Side-chain changes in a minibinder against the bacterial Dps protein

The target was the bacterial DNA protection during starvation protein, or Dps. The site was a mostly helical surface with some adjoining loops, where a small hydrophobic patch lay among many charged and polar side chains.

Target sequence: MSTVTSLNYQTHNDISEETRESMIELLNQHLADTFDLYTQVKQSHWNVKGMNFMQLHLLFDDLAENFIRYADMIAERATALGGRAEGTARMAANNSRIEELPIELTDGKDFLIAMANRFGEYAALSRIAIDKSENLNDAVTCDLFTEITREVDKSLYFLESHLQSM

The starting binder, a helical protein of 88 residues: MTPEELRREQEERLPEVQEIFRELREELAAVPIKELRSREFVIKIRMMAALGGQIRNIEMYLGTGDEGYVDQAEARAERYEAFARMLQ

Co-folded model of the target and the binder:
């Protein structure tokens, strides 16, 4: 079911109502994914154990802070286009496309693998969002998703670099 | 398998996986916005993410010689197959 969008605001903004409605839908879907992944990174931060505990504890917390920033960027773009941000915990739980984090993980390597898989899923979804915003000529939203994707690709590189133990 | 045989195998595999990834990405890019939450789309995104990880690990192996990347690439290939079976 599509979200009911706000009425047309009189503005010199050249982005059409149809495009803004589509972008708001895209942004709110991404917001759900972003908040869900934030919680999964925090879950990993709270529950990781093992020889590399302190390093991973700090890494996951740093990565989680990025996702709250991404959520704010996404939500505020949706409202700037005339929509409503849909960012409660229950909305994220109901709408997220990210694979659920297994509850029984404890070892740092297992958390790293699980996070790498989910960051990969998020990056793939972010690339689709880049394509959709570009095709609908919303360069500003396209730039926003591109910035997030660049950072997520780097974070994924950091996660996967830990998996090179001999 | 000798190190030379393993490297040759991965060099041959890389373009094959890249082509599958490219085709899947083109397919997924064409999905309309209202369908981006469908079960099929979500499973295919996970398939594509797995292929991306496989590609990245093969590339790292070819650049470093560290065979641990081959193990990681194989793990991603297994994830791809598992997700693909969910669509059968």
């Amino acid at each position: 079911m599509s979200t009911v969008t706000s009425l047309n605001y009189q503005t010199h903004n050249d982005i059409s109502e149809e495009t803004r409605e589509s972008m708001i839908e895209l942004l709110n879907q991404h917001l759900a994914d972003t908040f869900d992944l934030y919680t999964q990174v925090k879950q990993s931060h709270w529950n990781v154990k093992g020889m590399n505990f302190m390093q991973l504890h700090l890494l996951f917390d740093d990565l989680a802070e990025n996702f709250i920033r991404y959520a704010d960027m996404i939500a505020e773009r949706a409202t700037a286009l005339g929509g409503r941000a849909e960012g409660t915990a229950r909305m994220a739980a109901n709408n997220s496309r990210i694979e659920e984090l297994p509850i029984e993980l404890t070892d740092g390597k297992d958390f790293l693998i699980a996070m790498a898989n989910r960051f990969g899923e998020y990056a793939a979804l972010s690339r689709i969002a880049i394509d959709k915003s570009e095709n609908l000529n919303d360069a500003v939203t396209c730039d926003l998703f591109t910035e997030i994707t660049r950072e997520v690709d780097k974070s994924l590189y950091f996660l996967e670099s830990h998996l090179q133990s001999m | 398998m000798t190190p030379e045989e393993l490297r040759r195998e991965q060099e041959e595999r890389l373009p094959e996986v890249q082509e599958i990834f490219r085709e899947l990405r083109e397919e997924l890019a064409a999905v309309p916005i209202k369908e981006l939450r469908s079960r099929e789309f979500v499973i295919k995104i996970r398939m594509m993410a797995a292929l991306g990880g496989q590609i990245r690990n093969i590339e790292m192996y070819l650049g470093t010689g560290d065979e641990g990347y081959v193990d990681q690439a194989e793990a991603r290939a297994e994830r791809y197959e598992a997700f693909a079976r969910m669509l059968q």

All the structures and effects on binding here were computational predictions, and none was measured.

The first mutant was A49K, in binder helix 2, where the alanine sat against the target's Gly120 and Glu121. By the model's reckoning, it was a far weaker binder than the starting design and was dropped. The lysine added a hydrogen bond to target Asn117, but contacts elsewhere vanished, including the salt bridge from binder Arg56 to target Glu160. A long side chain probably did not fit where the helices approached so closely.

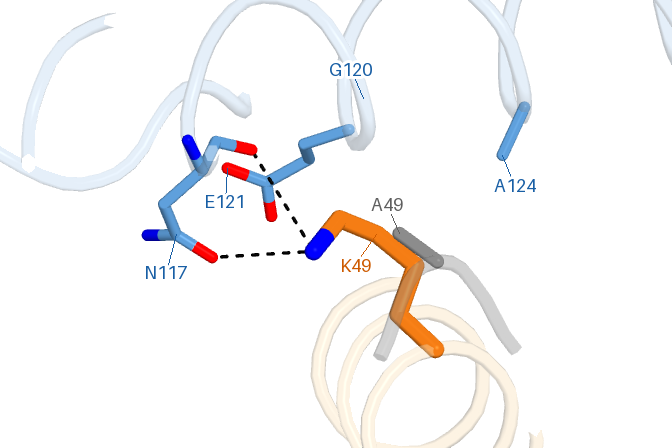
A49K, with the old side chain in gray, the new one in orange, and target Asn117, Gly120, Glu121 and Ala124 in blue. Each close-up shows one of several predicted models, with close polar atoms joined by dashes; the text counts only contacts that most of the models share.

R25S replaced a helix 1 arginine that formed a salt bridge with target Asp131. Set against the working design, still the starting sequence, this mutant was predicted to be an equivalent binder and was not kept. The serine made no lasting contact with the target, suggesting that the salt bridge contributed little.

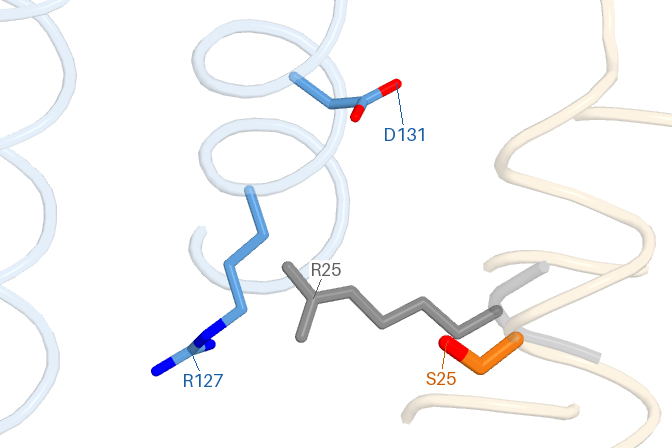
R25S beside target Arg127 and Asp131.

T2S changed a residue at the binder's N-terminus that had no stable contact with the target. My guess from the prediction was that it left binding unchanged, and Thr2 stayed. The serine did not engage the target either, as expected so far from the interface.

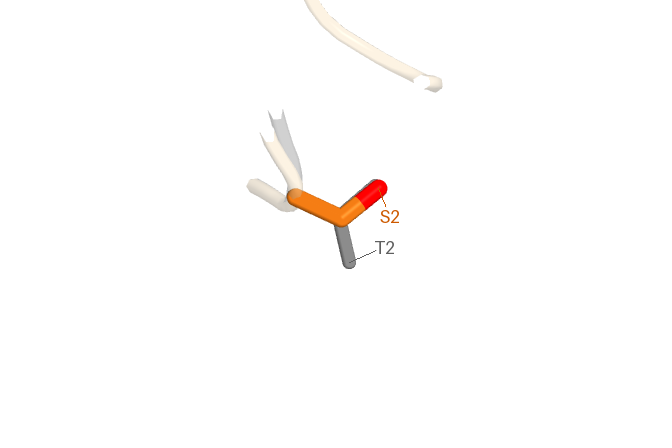
T2S, with no target residue near enough to be shown.

R76S shortened a helix 3 arginine that hydrogen-bonded to target Asn117 and paired with Glu160. What it did in the model, basically, was leave binding as it was, so it was not adopted. The serine made neither contact, but binder Arg56 now leaned on target Glu160, and binder Tyr69 bonded to the backbone of target Gln164, which may have compensated.

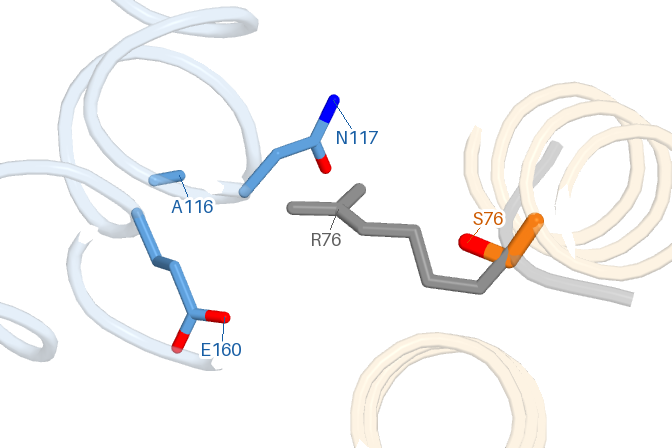
R76S with target Ala116, Asn117 and Glu160.

I45F altered a helix 2 isoleucine nestled against target Ala124 and Leu125. With this mutation, the complex was predicted to form much less readily, and Ile45 was retained. The ring kept both partners and reached target Glu121, while binder Arg46 and Ala49 lost their packing against that glutamate. The extra bulk likely disturbed a close fit.

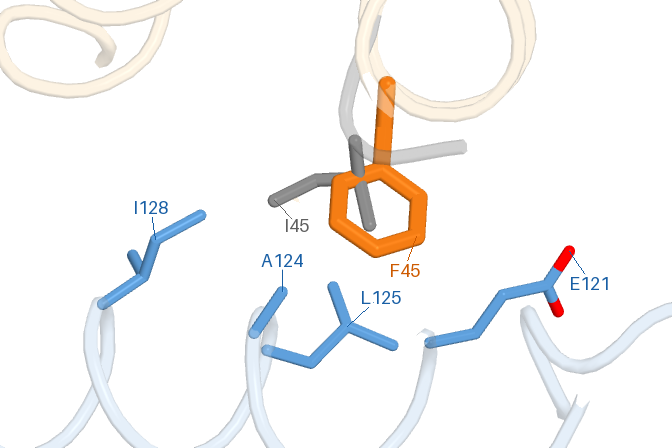
I45F among target Glu121, Ala124, Leu125 and Ile128.

A29D changed a helix 1 alanine whose backbone hydrogen-bonded to target Lys132. The model rated it as good a binder as the working design, which stayed as it was. The aspartate preserved that bond and lay against target Asp131 despite their like charges. Backbone bonding can survive a change of side chain, which may explain the tolerance.

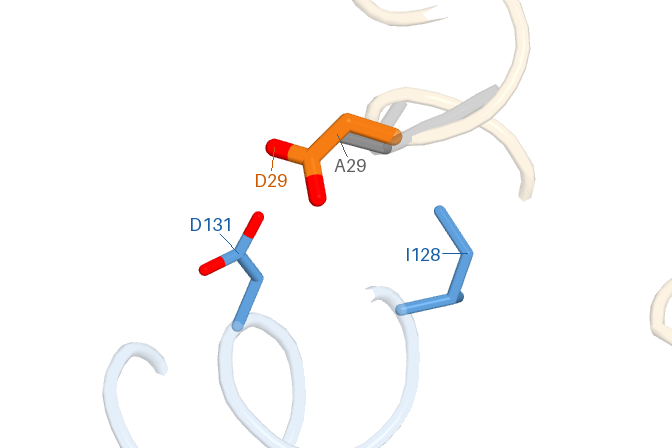
A29D near target Ile128 and Asp131.

A29W put a large aromatic ring on the same backbone-bonded position. Compared with the working design, it was an equivalent binder in the prediction and was also left out. The tryptophan kept the bond and covered target Arg127, Ile128 and Asp131, while binder Arg46 lost its salt bridge to target Glu121. Covering more surface here apparently brought no net benefit.

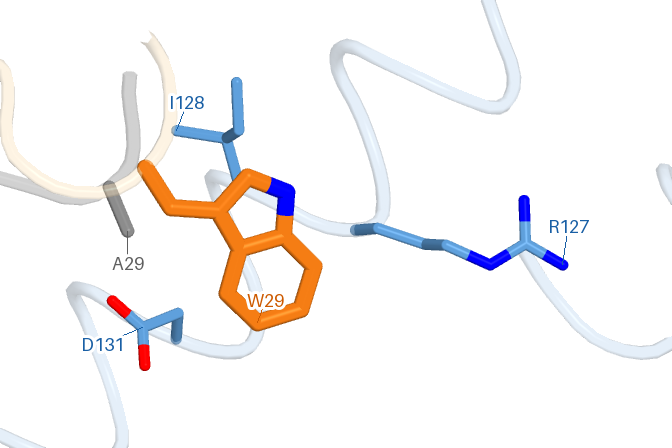
A29W with target Arg127, Ile128 and Asp131.

R37S fell in the loop between binder helices 1 and 2, where the arginine rested on target Gln29 and hydrogen-bonded to Asn95. My reading of the prediction was that it weakened binding greatly, and it was discarded. The mutant could not be placed reliably on the target, so its contacts were unknown. Serine was perhaps too short to anchor the loop.

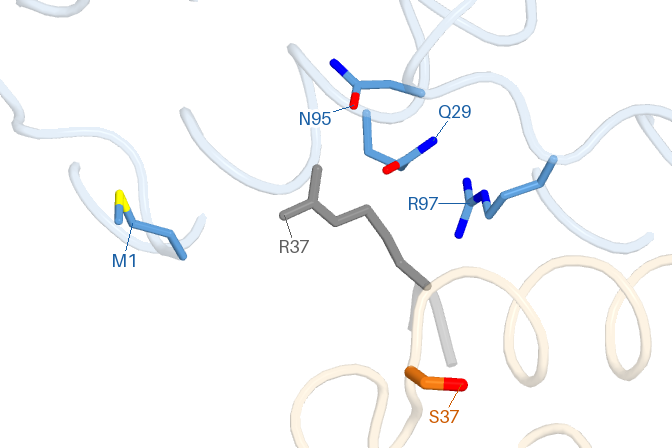
R37S laid onto the earlier design's pose, with target Met1, Gln29, Asn95 and Arg97.

A30K replaced a helix 1 alanine that only grazed target Lys132. What it did, basically, was boost predicted binding, and this mutant became the working design. The lysine also made only glancing contact. New hydrogen bonds appeared far away, from binder Asn57 to target Glu160 and from binder Asp66 to target Ser165, but the local contacts did not explain the gain.

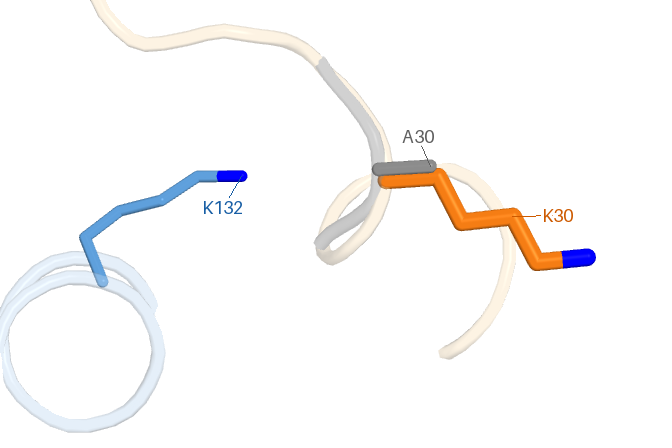
A30K next to target Lys132.

R79E reversed the charge of a helix 3 arginine that formed salt bridges with target Glu99 and Glu121 and touched Asn117. Upon this mutation, the modelled complex formed about as readily, and Arg79 stayed. The glutamate merely brushed Asn117, while packing shifted elsewhere. Those salt bridges seemed dispensable, possibly because water competes well for exposed charges.

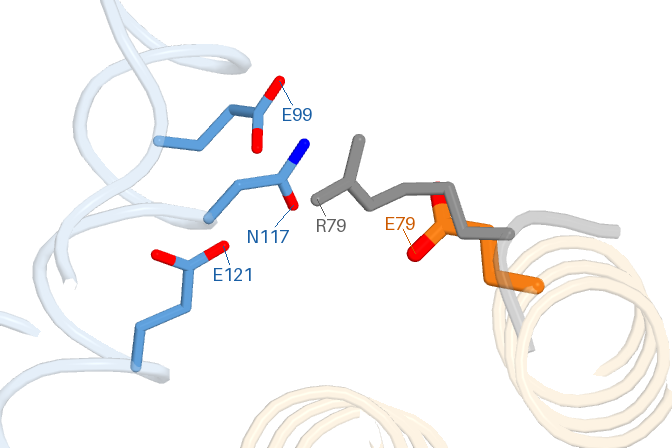
R79E with target Glu99, Asn117 and Glu121.

F83L changed a helix 3 phenylalanine in marginal contact with target Glu99. By the model's reckoning, it was a much weaker binder than the working design and was rejected. The leucine had no persistent target contact, and binder Asn57 and Asp66 lost interactions at the far end of the site. Direct contacts hardly explained so large a drop, though the ring may have supported the binder's own helix packing.

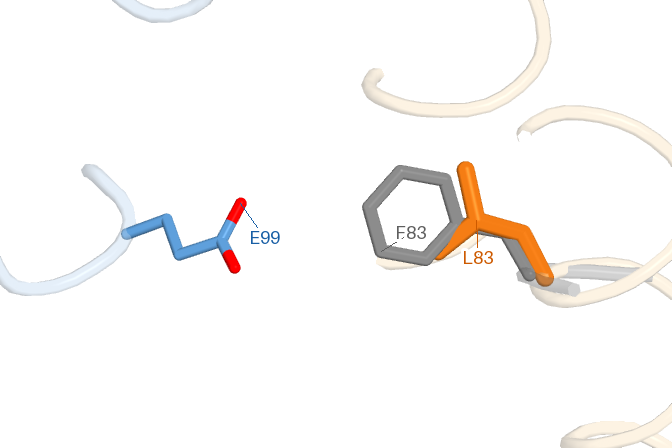
F83L near target Glu99.

R37Y returned to the binder's loop arginine, which in the working design hydrogen-bonded to target Gln29. Set against that design, the mutant was a stronger predicted binder, and Tyr37 was carried forward with Lys30. The tyrosine lay against target Gln29, Asn95 and Arg97, and the backbone of binder Ile33 gained a hydrogen bond to Gln29. A broad, rigid ring plausibly filled this spot better than a flexible arginine, whereas serine had offered little to fill it with.

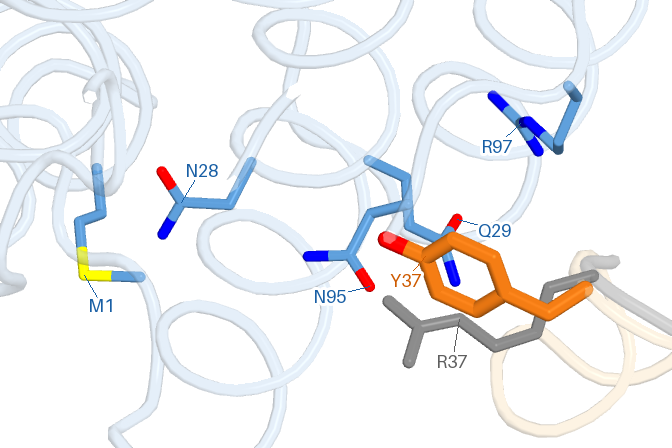
R37Y among target Asn28, Gln29, Asn95 and Arg97.

K30A restored the original helix 1 alanine in place of the lysine that skimmed target Lys132. My guess, going by the model, was that binding was unchanged, and the working design kept Lys30. The alanine made the same faint contact. The lysine's earlier advantage therefore seemed to depend on the surrounding sequence, since it was no longer evident with Tyr37 present.

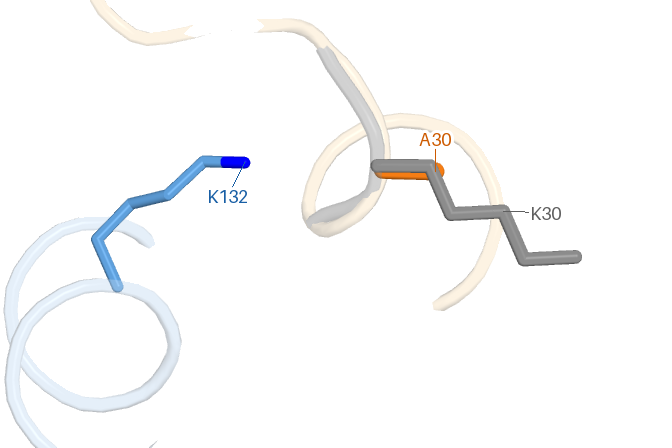
K30A beside target Lys132.

R46K exchanged a helix 2 arginine that hydrogen-bonded to the backbone of target Arg97 and lay along Glu99 and Glu121. Its computed effect, basically, was to reduce binding, so Arg46 remained. The lysine formed salt bridges with both glutamates but lacked the backbone bond. Positive charge alone was apparently insufficient, and arginine's reach and hydrogen-bonding geometry probably mattered.

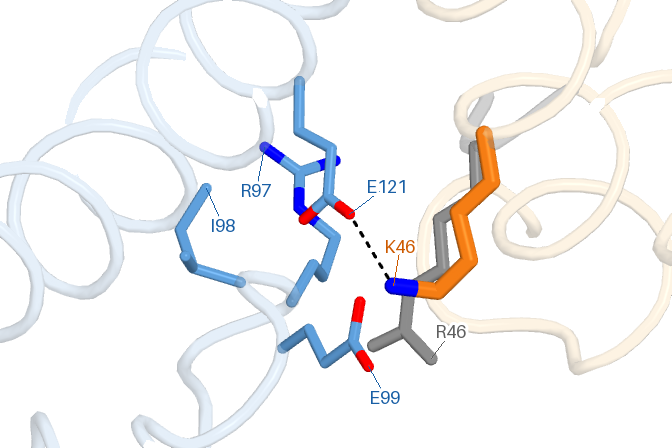
R46K with target Arg97, Ile98, Glu99 and Glu121.

I45V trimmed the helix 2 isoleucine that contacted target Ala124 and Leu125. After this mutation, the complex was expected to form less readily, and the change was not kept. Valine reached only Leu125, and binder Tyr37 lost its contacts with target Gln29 and Arg97. Together with I45F, this suggested a space that valine underfilled and phenylalanine crowded.

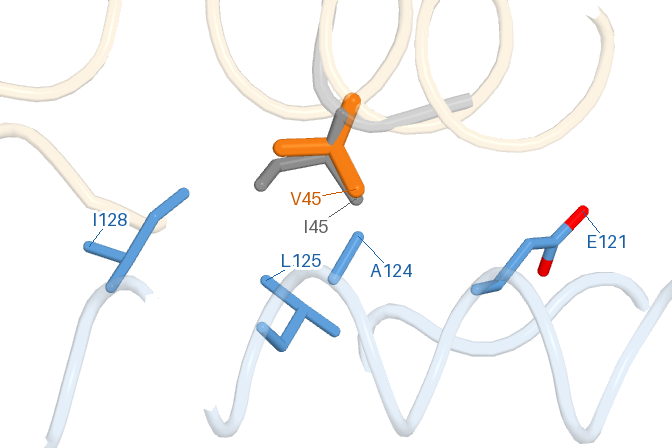
I45V facing target Glu121, Ala124, Leu125 and Ile128.

R25W revisited the helix 1 arginine, which now paired with target Asp131 while lying against the similarly charged Arg127. The model judged it as good a binder as the working design, so Arg25 stayed. The tryptophan spread over target Arg127, Ile128 and Asp131, but binder Leu28, Ala29 and Met48 lost contacts with that same patch. It seemed to trade one set of contacts for another, at a position that had also tolerated serine.

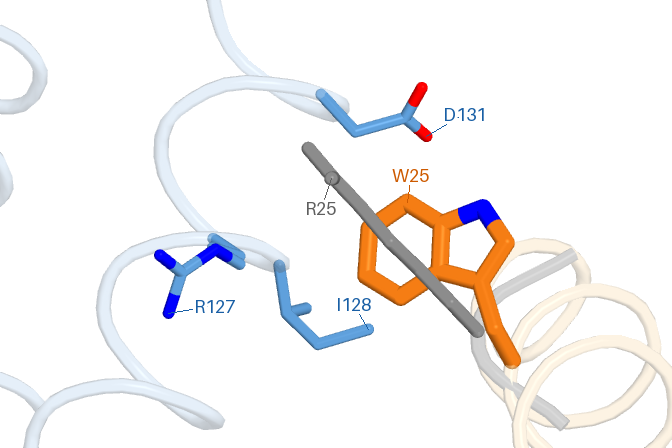
R25W alongside target Arg127, Ile128 and Asp131.

The best design overall carried A30K and R37Y. It had a confidently modelled interface and was predicted to bind far better than the start.

Final sequence: MTPEELRREQEERLPEVQEIFRELREELAKVPIKELYSREFVIKIRMMAALGGQIRNIEMYLGTGDEGYVDQAEARAERYEAFARMLQ

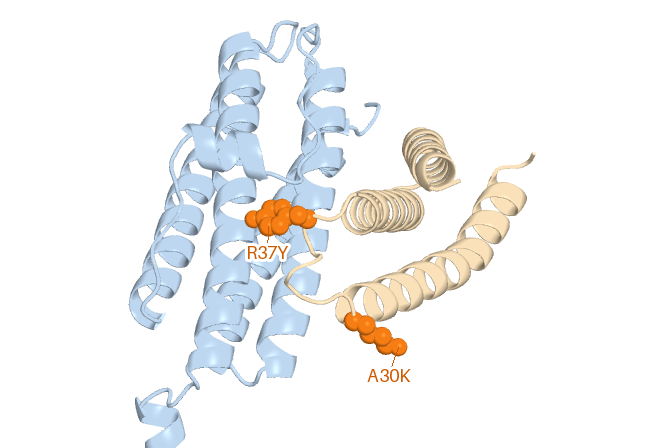
The whole final complex, with the target in pale blue, the binder in pale orange, and the side chains changed by A30K and R37Y as orange spheres.

For this target, the predictions favored a closely fitted binder helix 2 and a well-anchored loop before it. That meant a small alanine at binder position 49 against target Gly120 and Glu121, isoleucine at 45 on target Ala124 and Leu125, and arginine at 46 reaching the backbone of target Arg97. In the loop, tyrosine was the best residue tried at 37, lying against target Gln29, Asn95 and Arg97. Binder Phe83 was also worth keeping despite its minimal contact, while Lys30 helped only before Tyr37 was present.

Binder positions 25 and 29 accepted very different side chains without gain, and the salt bridges from Arg76 or Arg79 could be given up in separate mutants. The changes to avoid, according to the predictions, were a long lysine at 49, the larger phenylalanine or smaller valine at 45, lysine at 46, a short serine at 37 and leucine at 83.